Successive mutations of a minibinder against a winged helix-turn-helix protein

The starting design is a helical minibinder of 74 residues, set against a winged helix-turn-helix domain-containing protein from Paraburkholderia atlantica. All structures and binding outcomes here are computational predictions, not assay results.

Target sequence: MKIGDLEVVRASRVVLRSGVPVKLSNRAYDLLELLIDANGALVSTKTILTKVWPTTIVEENNIQVHIYALRRMLGQHKHLIQTSFGRGYRLALSVAPDLKNATTHRPGKRSRESNLMGIRTGISP

Starting design: SNADYRNPAVYYRMMDSMLQNDEFFRIADDFLAGRTSEAELRRRVEALLRKNGITDEAMVRYYAGSLVQLVKSQ

Here is the predicted structure of the unmutated complex.
């Protein structure tokens, strides 16, 4: 399966960039596979915790550690992993494998949340 | 102070925003490659938070601490 410039080889649980393995923890890989299996649907924080840490109690910030690792791996495609604040995460893939939109679906422009507009004062209404 | 930065919803929104920020990725990568110290990582993260409009110094220190620990866990 391809995501951006990466290939996911599920049989060996490895991610390749141009045929070279990318370093990724087992938990980050489990999270990635969970997002892939959801086929663009939201995966709730609760589901992530249950599936990736089935026998361990961890805090939500542990999810962010692995989300960041996945975004670092994706590089220029990091926007494909999207947060639904307070709900969970999704991997924004094409609509369907066999359904090709004649127009490119990629937005021509993105507003970067990197400006931190909503947290400038630390209080949101 | 209007700082509700310890509220989980505000905190995780700020963290997520930074964990998509191109400059943050460059700052973190410099540290992870060994080009900068942890102290320099913290200084650069704090500067980035201020550049992005966070003016309360207690808030800057709190968020930067969280971000530095996250980068170190990589």
């Amino acid at each position: 399966m391809k995501i951006g410039d990466l290939e996911v080889v599920r049989a060996s649980r490895v991610v390749l960039r141009s045929g070279v393995p990318v370093k990724l923890s087992n938990r980050a890989y489990d999270l990635l596979e969970l997002l892939i299996d959801a086929n663009g649907a939201l995966v709730s924080t609760k589901t992530i915790l249950t599936k990736v840490w089935p026998t361990t109690i961890v805090e939500e910030n542990n999810i962010q550690v692995h989300i960041y690792a996945l975004r670092r791996m994706l590089g220029q495609h990091k926007h494909l992993i999207q947060t639904s604040f307070g709900r969970g995460y999704r991997l924004a893939l094409s609509v369907a494998p066999d359904l090709k939109n004649a127009t490119t679906h990629r937005p021509g422009k993105r507003s970067r949340e990197s400006n931190l507009m909503g947290i400038r004062t630390g209080i949101s209404p | 102070s209007n700082a509700d930065y310890r509220n989980p919803a505000v905190y995780y929104r700020m963290m997520d925003s930074m964990l998509q920020n191109d400059e943050f990725f460059r700052i973190a990568d410099d540290f992870l490659a060994g080009r900068t110290s942890e102290a320099e990582l913290r200084r650069r993260v704090e500067a980035l938070l201020r550049k992005n409009g966070i003016t309360d110094e207690a808030m800057v220190r709190y968020y930067a601490g969280s971000l530095v620990q996250l980068v170190k866990s990589q």

The binder's first helix places Y12 against target E60, N61 and Q64, and L19 against target Q64 and Y68. Between them, binder D16 forms a salt bridge with target R71 and a hydrogen bond to T83. Binder F24 and F25 in the second helix, L70 in the fourth and the terminal Q74 gather around target Y68, while binder D22 and D29 pair with basic target residues. Each round mutates the parent, the best design so far.

1. Y12N, in the first helix, is predicted to be neutral. The tyrosine's packing against target E60, N61 and Q64 gives way to hydrogen bonds with E60 and Q64. The pose shifts, and binder D16 trades its bonds to target R71 and T83 for bonds to Q64 and Y89. Gains and losses may cancel, and the parent stays.

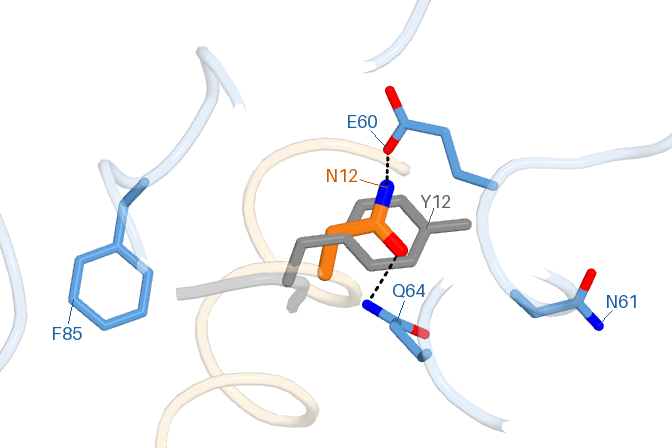
Y12N beside target E60, N61, Q64 and F85, with the old side chain gray, the new one orange and target residues blue. These views use one predicted model apiece and draw its polar contacts as dashes; the description keeps to bonds found in a majority of the models.

2. D4A leaves the ranking about the same. Shortening this residue in the binder's opening loop removes its contact with target I123, and binder M18 and N52 come away from target L116. These contacts seem to contribute little. The mutation is not kept.

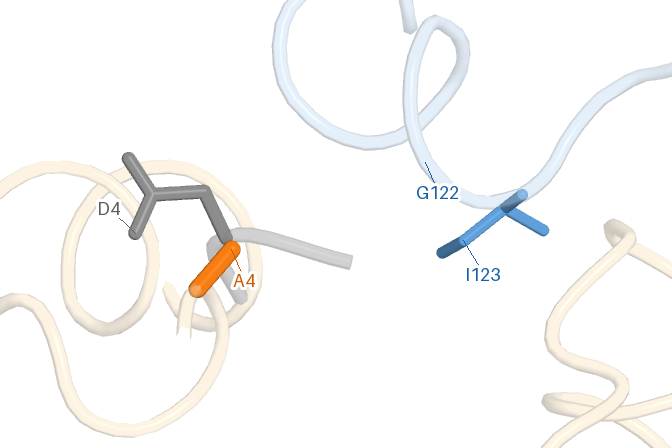
D4A with target G122 and I123.

3. A28R with N52R is predicted to be strongly deleterious. In the parent, A28 in the second helix grazes target Y68, and N52 in the third rests on target L116. Neither arginine finds a stable partner, and the binder adopts a different pose. Added bulk or positive charge may be responsible, at either site. Both mutations are discarded.

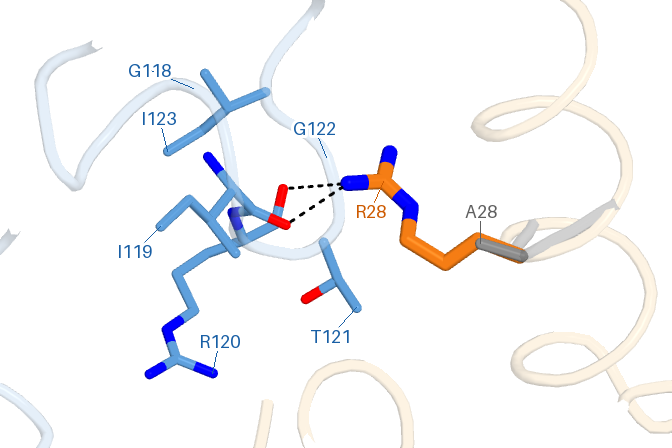
A28R with target residues G118 to I123, the old binder superimposed on the new pose.

4. A3I has no appreciable predicted effect. Neither side chain at this loop position holds a contact with the target, so the larger hydrophobic group has no evident use. Binder M18 and N52 again leave target L116 without apparent cost, and the parent is retained.

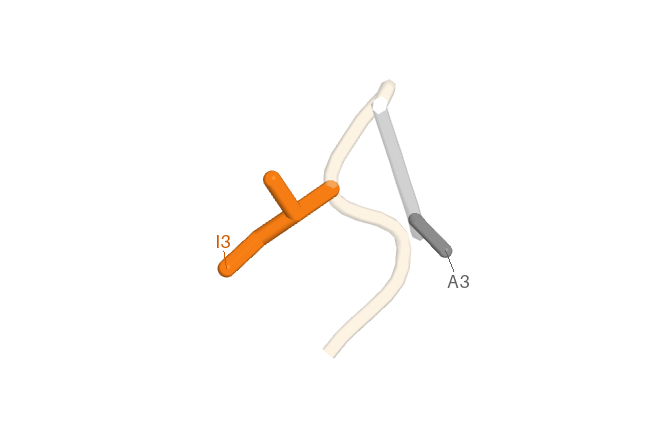
A3I, with the old binder overlaid on the new pose and no target residue near enough to draw.

5. N21H and G53D, both in loops, together rank level with the parent. The asparagine only brushes target N115, whereas the histidine lies against target L116. Binder position 53 loses a marginal contact with target R120. The added packing brings no net gain, and neither mutation is kept.

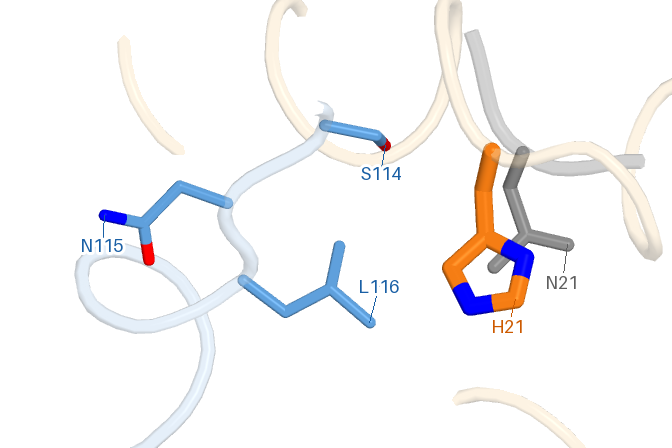
N21H near target S114, N115 and L116.

6. N7K with L19I is predicted to boost binding. Binder loop position 7 has no lasting target contact before or after. In the first helix, I19 keeps the leucine's contacts with target Q64 and Y68 and also reaches I67. The shifted pose brings binder A28 onto target Y68, although losses include the salt bridge from binder D16 to target R71. A better fit of the β-branched side chain is plausible, but L19I is not tested alone. This variant becomes the parent.

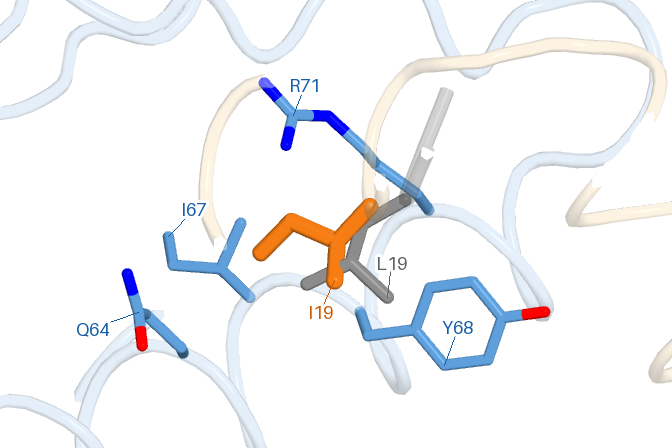
L19I among target Q64, I67, Y68 and R71.

7. M15F with Q74R is predicted to be harmless but no improvement. Phenylalanine meets target Q64 as methionine does. The terminal arginine gives up glutamine's hydrogen bond to the target V65 backbone and its contact with A69, and lies against the like-charged target R72. A new salt bridge between binder K7 and target E59 may compensate. The parent is unchanged.

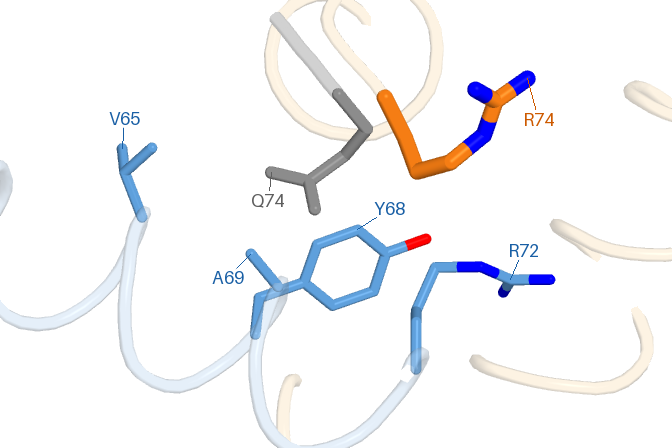
Q74R with target V65, Y68, A69 and R72.

8. A28V ranks lower than the parent. Alanine sits against target Y68, but the larger valine only skims it as the pose moves. Binder I19 loses target Q64, and binder Q74 loses its hold on target V65 and A69, although binder D16 regains its salt bridge. Together with round 3, this suggests little room at position 28. Valine is dropped.

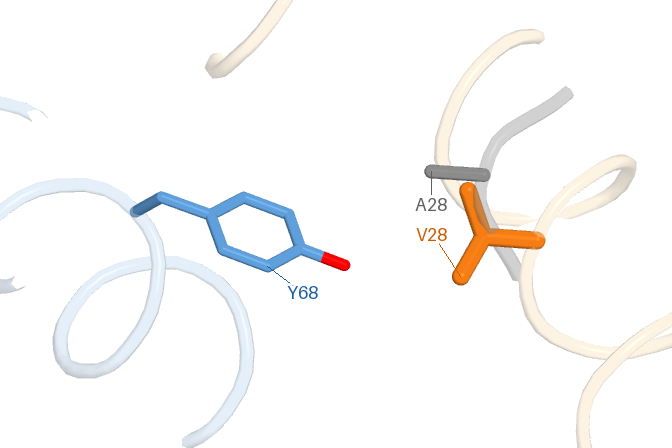
A28V next to target Y68.

9. For D16E with L70I, the predicted effect is negative. The longer glutamate gains a salt bridge with target R71 and a hydrogen bond to T83, keeping the bond to Y89 but leaving Q64. Binder I70 also loses target Q64 while staying on V65 and Y68. Poorer engagement of Q64 may outweigh the new charge pair, though the mutations' effects cannot be separated. Neither is carried forward.

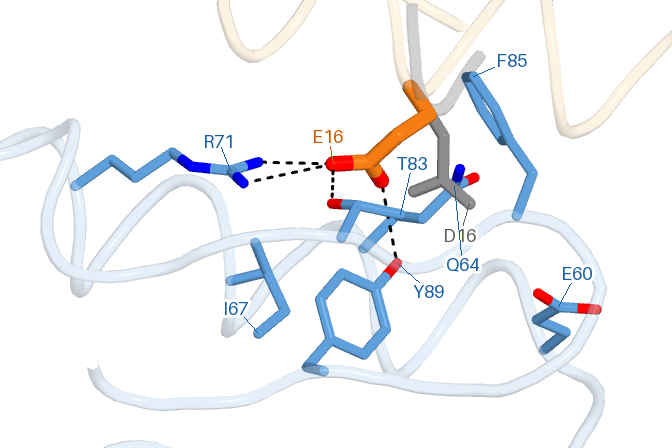
D16E amid target Q64, R71, T83, F85 and Y89.

10. Y12N, now on the parent carrying N7K and L19I, is predicted to be beneficial. Ring packing against target E60 and N61 is replaced by side-chain hydrogen bonds to E60 and Q64, while a backbone hydrogen bond to Q64 persists. A small amide appears to suit this polar patch. The same mutation is neutral in round 1, so its value seems to depend on the surrounding interface. The variant is the new parent.

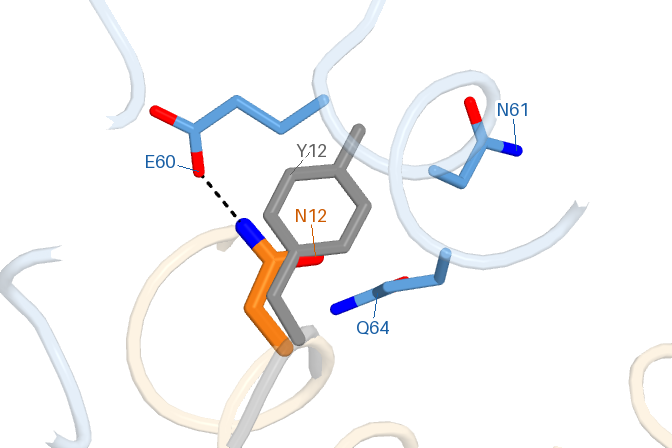
Y12N with target E60, N61 and Q64, the old binder superimposed on the new pose.

11. D16L is predicted to diminish binding sharply. Leucine touches the same target residues as aspartate (Q64, T83, F85 and Y89) but cannot hydrogen bond to Y89. Binder N12 also loses its backbone bond to target Q64, and binder Q74 leaves target A69. As a single mutation, this is good evidence that position 16 needs a polar group, perhaps to avoid burying the target's polar groups unpaired. The parent stands.

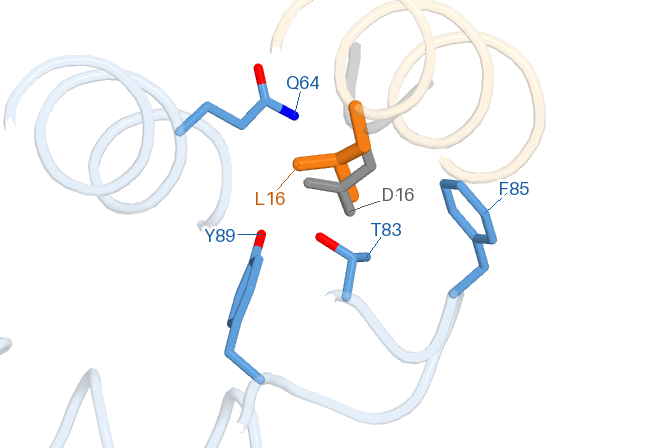
D16L against target Q64, T83, F85 and Y89.

12. S17I with Q20L, both in the first helix, is predicted to be harmful. Glancing contacts become firmer ones, with binder I17 on target F85 and binder L20 on target R71. The contacts do not explain the decline, although placing hydrophobic groups at partly exposed sites might carry a cost. The pair is set aside.

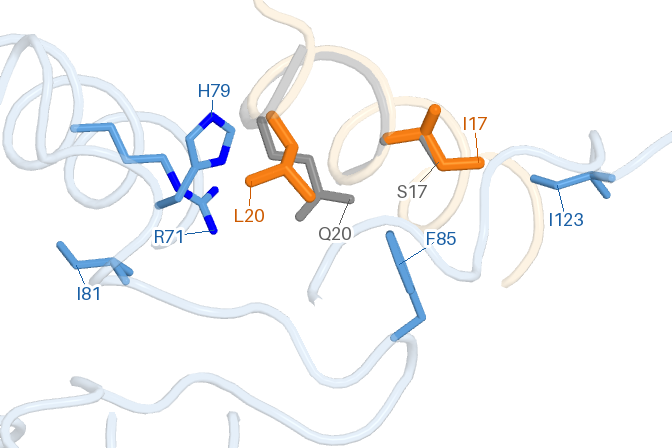
Q20L and S17I with target R71, H79, I81, F85 and I123, the old binder overlaid on the new pose.

13. D4E with S66A ranks about equal to the parent. Neither the loop site nor the fourth-helix site engages the target steadily in either form, consistent with their tolerance of conservative changes. Binder M15 slips off target Q64 without evident penalty. The mutations are not retained.

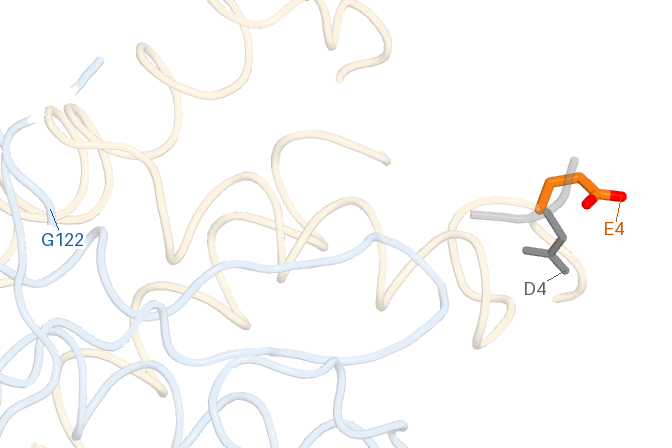
D4E near target G122.

14. The predicted effect of M18F is neutral. Although in the first helix, this position now has no stable target partner as either methionine or phenylalanine. The pose adjusts, bringing binder L32 onto target R72 and restoring the bond from binder Q74 to the target V65 backbone, but the parent is not displaced.

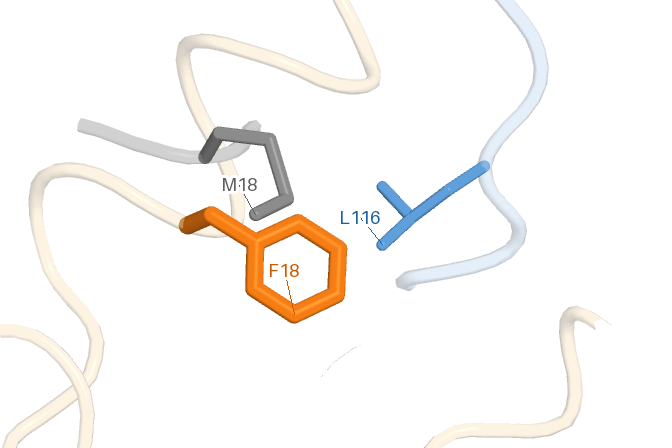
M18F beside target L116.

15. D16Q with A28G ranks higher than the parent. Glutamine preserves the packing with target T83, F85 and Y89 and the hydrogen bond to Y89, leaves Q64, and adds a hydrogen bond to the G86 backbone. Glycine, like the alanine it replaces, only grazes target Y68. Binder L32 and L70 settle onto target R72 and Q64, respectively. The amide's reach and the space freed by glycine may both help, but neither is isolated. Both are carried forward.

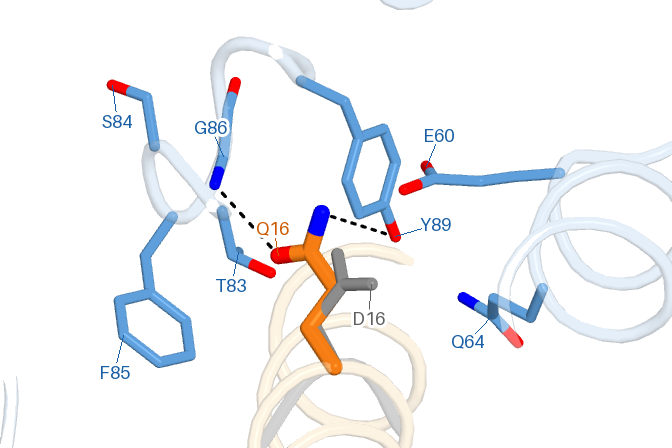
D16Q with target Q64, T83, S84, F85, G86 and Y89.

16. M14I with F25L is predicted to be deleterious. Binder position 14 makes no sustained contact either way. In the second helix, F25 spans target Y68, R71, R72 and K78, whereas leucine reaches only Y68 and K78. Aromatic rings pack well against arginines, so losing the ring is the likelier cause. The parent is kept.

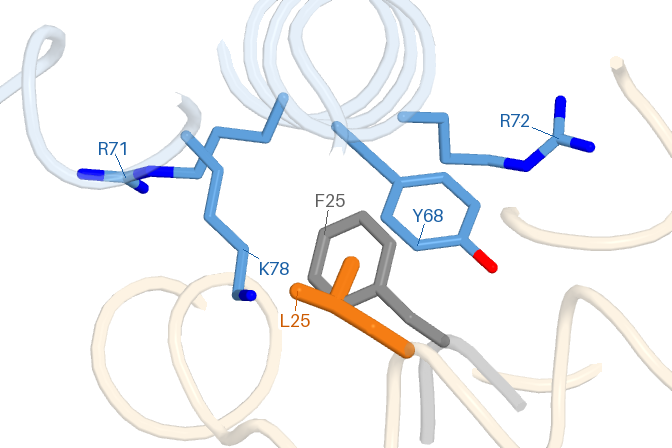
F25L among target Y68, R71, R72 and K78.

17. N12Y with Q20A ranks lower. The restored tyrosine hydrogen bonds to target T45 but forfeits the asparagine's side-chain bonds to target E60 and Q64, and binder L70 loses target Q64. Binder position 20 has only marginal contacts before and after. The outcome agrees with round 10, although removing the glutamine may also contribute. Neither mutation is adopted.

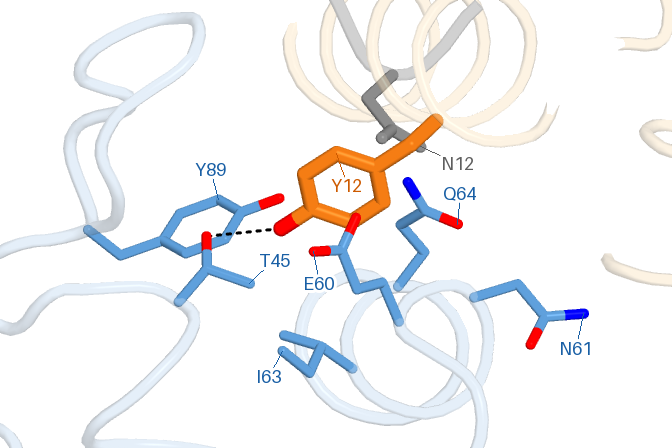
N12Y with target T45, E60, N61 and Q64.

18. N52L with I54V is predicted to make no real difference. In the parent, N52 in the third helix brushes target M117, and I54 in the following loop rests against it. Neither replacement maintains that contact, which suggests it is dispensable. The parent remains.

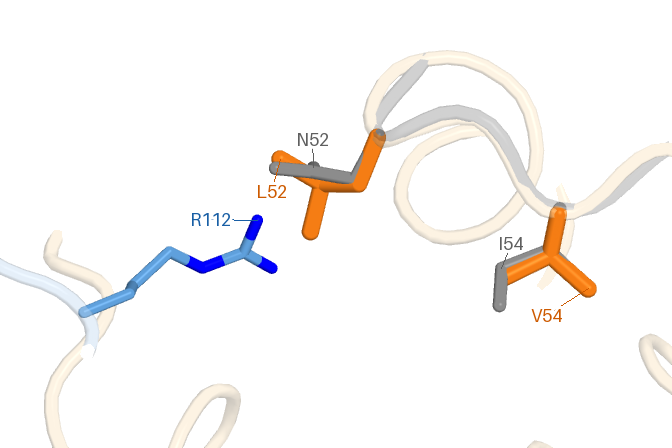
I54V and N52L with target R112, the old binder superimposed on the new pose.

The best design overall comes from round 15 and carries N7K, Y12N, D16Q, L19I and A28G. It ranks far higher than the starting design, and its interface is predicted with confidence.

Final design: SNADYRKPAVYNRMMQSMIQNDEFFRIGDDFLAGRTSEAELRRRVEALLRKNGITDEAMVRYYAGSLVQLVKSQ

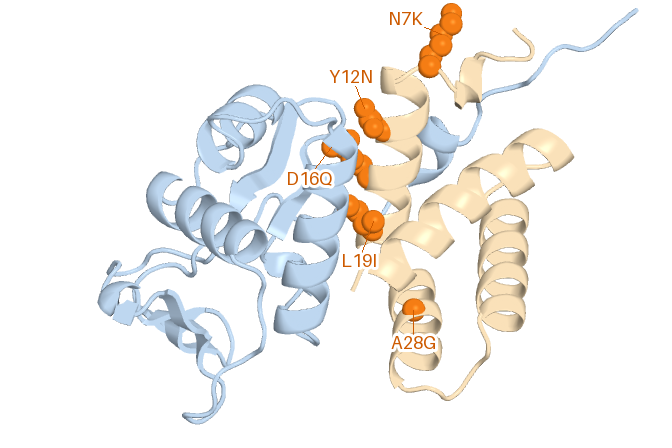
The final complex, with the target pale blue, the binder pale orange and side chains that differ from the start as orange spheres.

The predictions favor a binder that surrounds target Y68 with largely hydrophobic side chains, here I19, F24, F25, L70 and V71. Isoleucine at binder position 19 extends this patch to target I67, and an aromatic ring at position 25 reaches target R71 and R72, though both preferences rest on paired mutations. At the rim, binder D22 and D29 form modelled salt bridges with target K78 and R72, which no round tests directly.

Beside this core, the favored side chains are polar: asparagine at binder position 12 for target E60 and Q64, and a hydrogen-bonding residue at position 16 for target Y89. The best combination seen has glutamine there, also bonded to the target G86 backbone, and glycine at binder position 28.

The predictions argue against leucine at binder position 16 and side chains larger than alanine at 28. Less certainly, they disfavor glutamate at 16, loss of the ring at 25 and nonpolar replacements for binder Q20. Changes to the binder's contacts with the target segment from L116 to I123 show little predicted value on their own.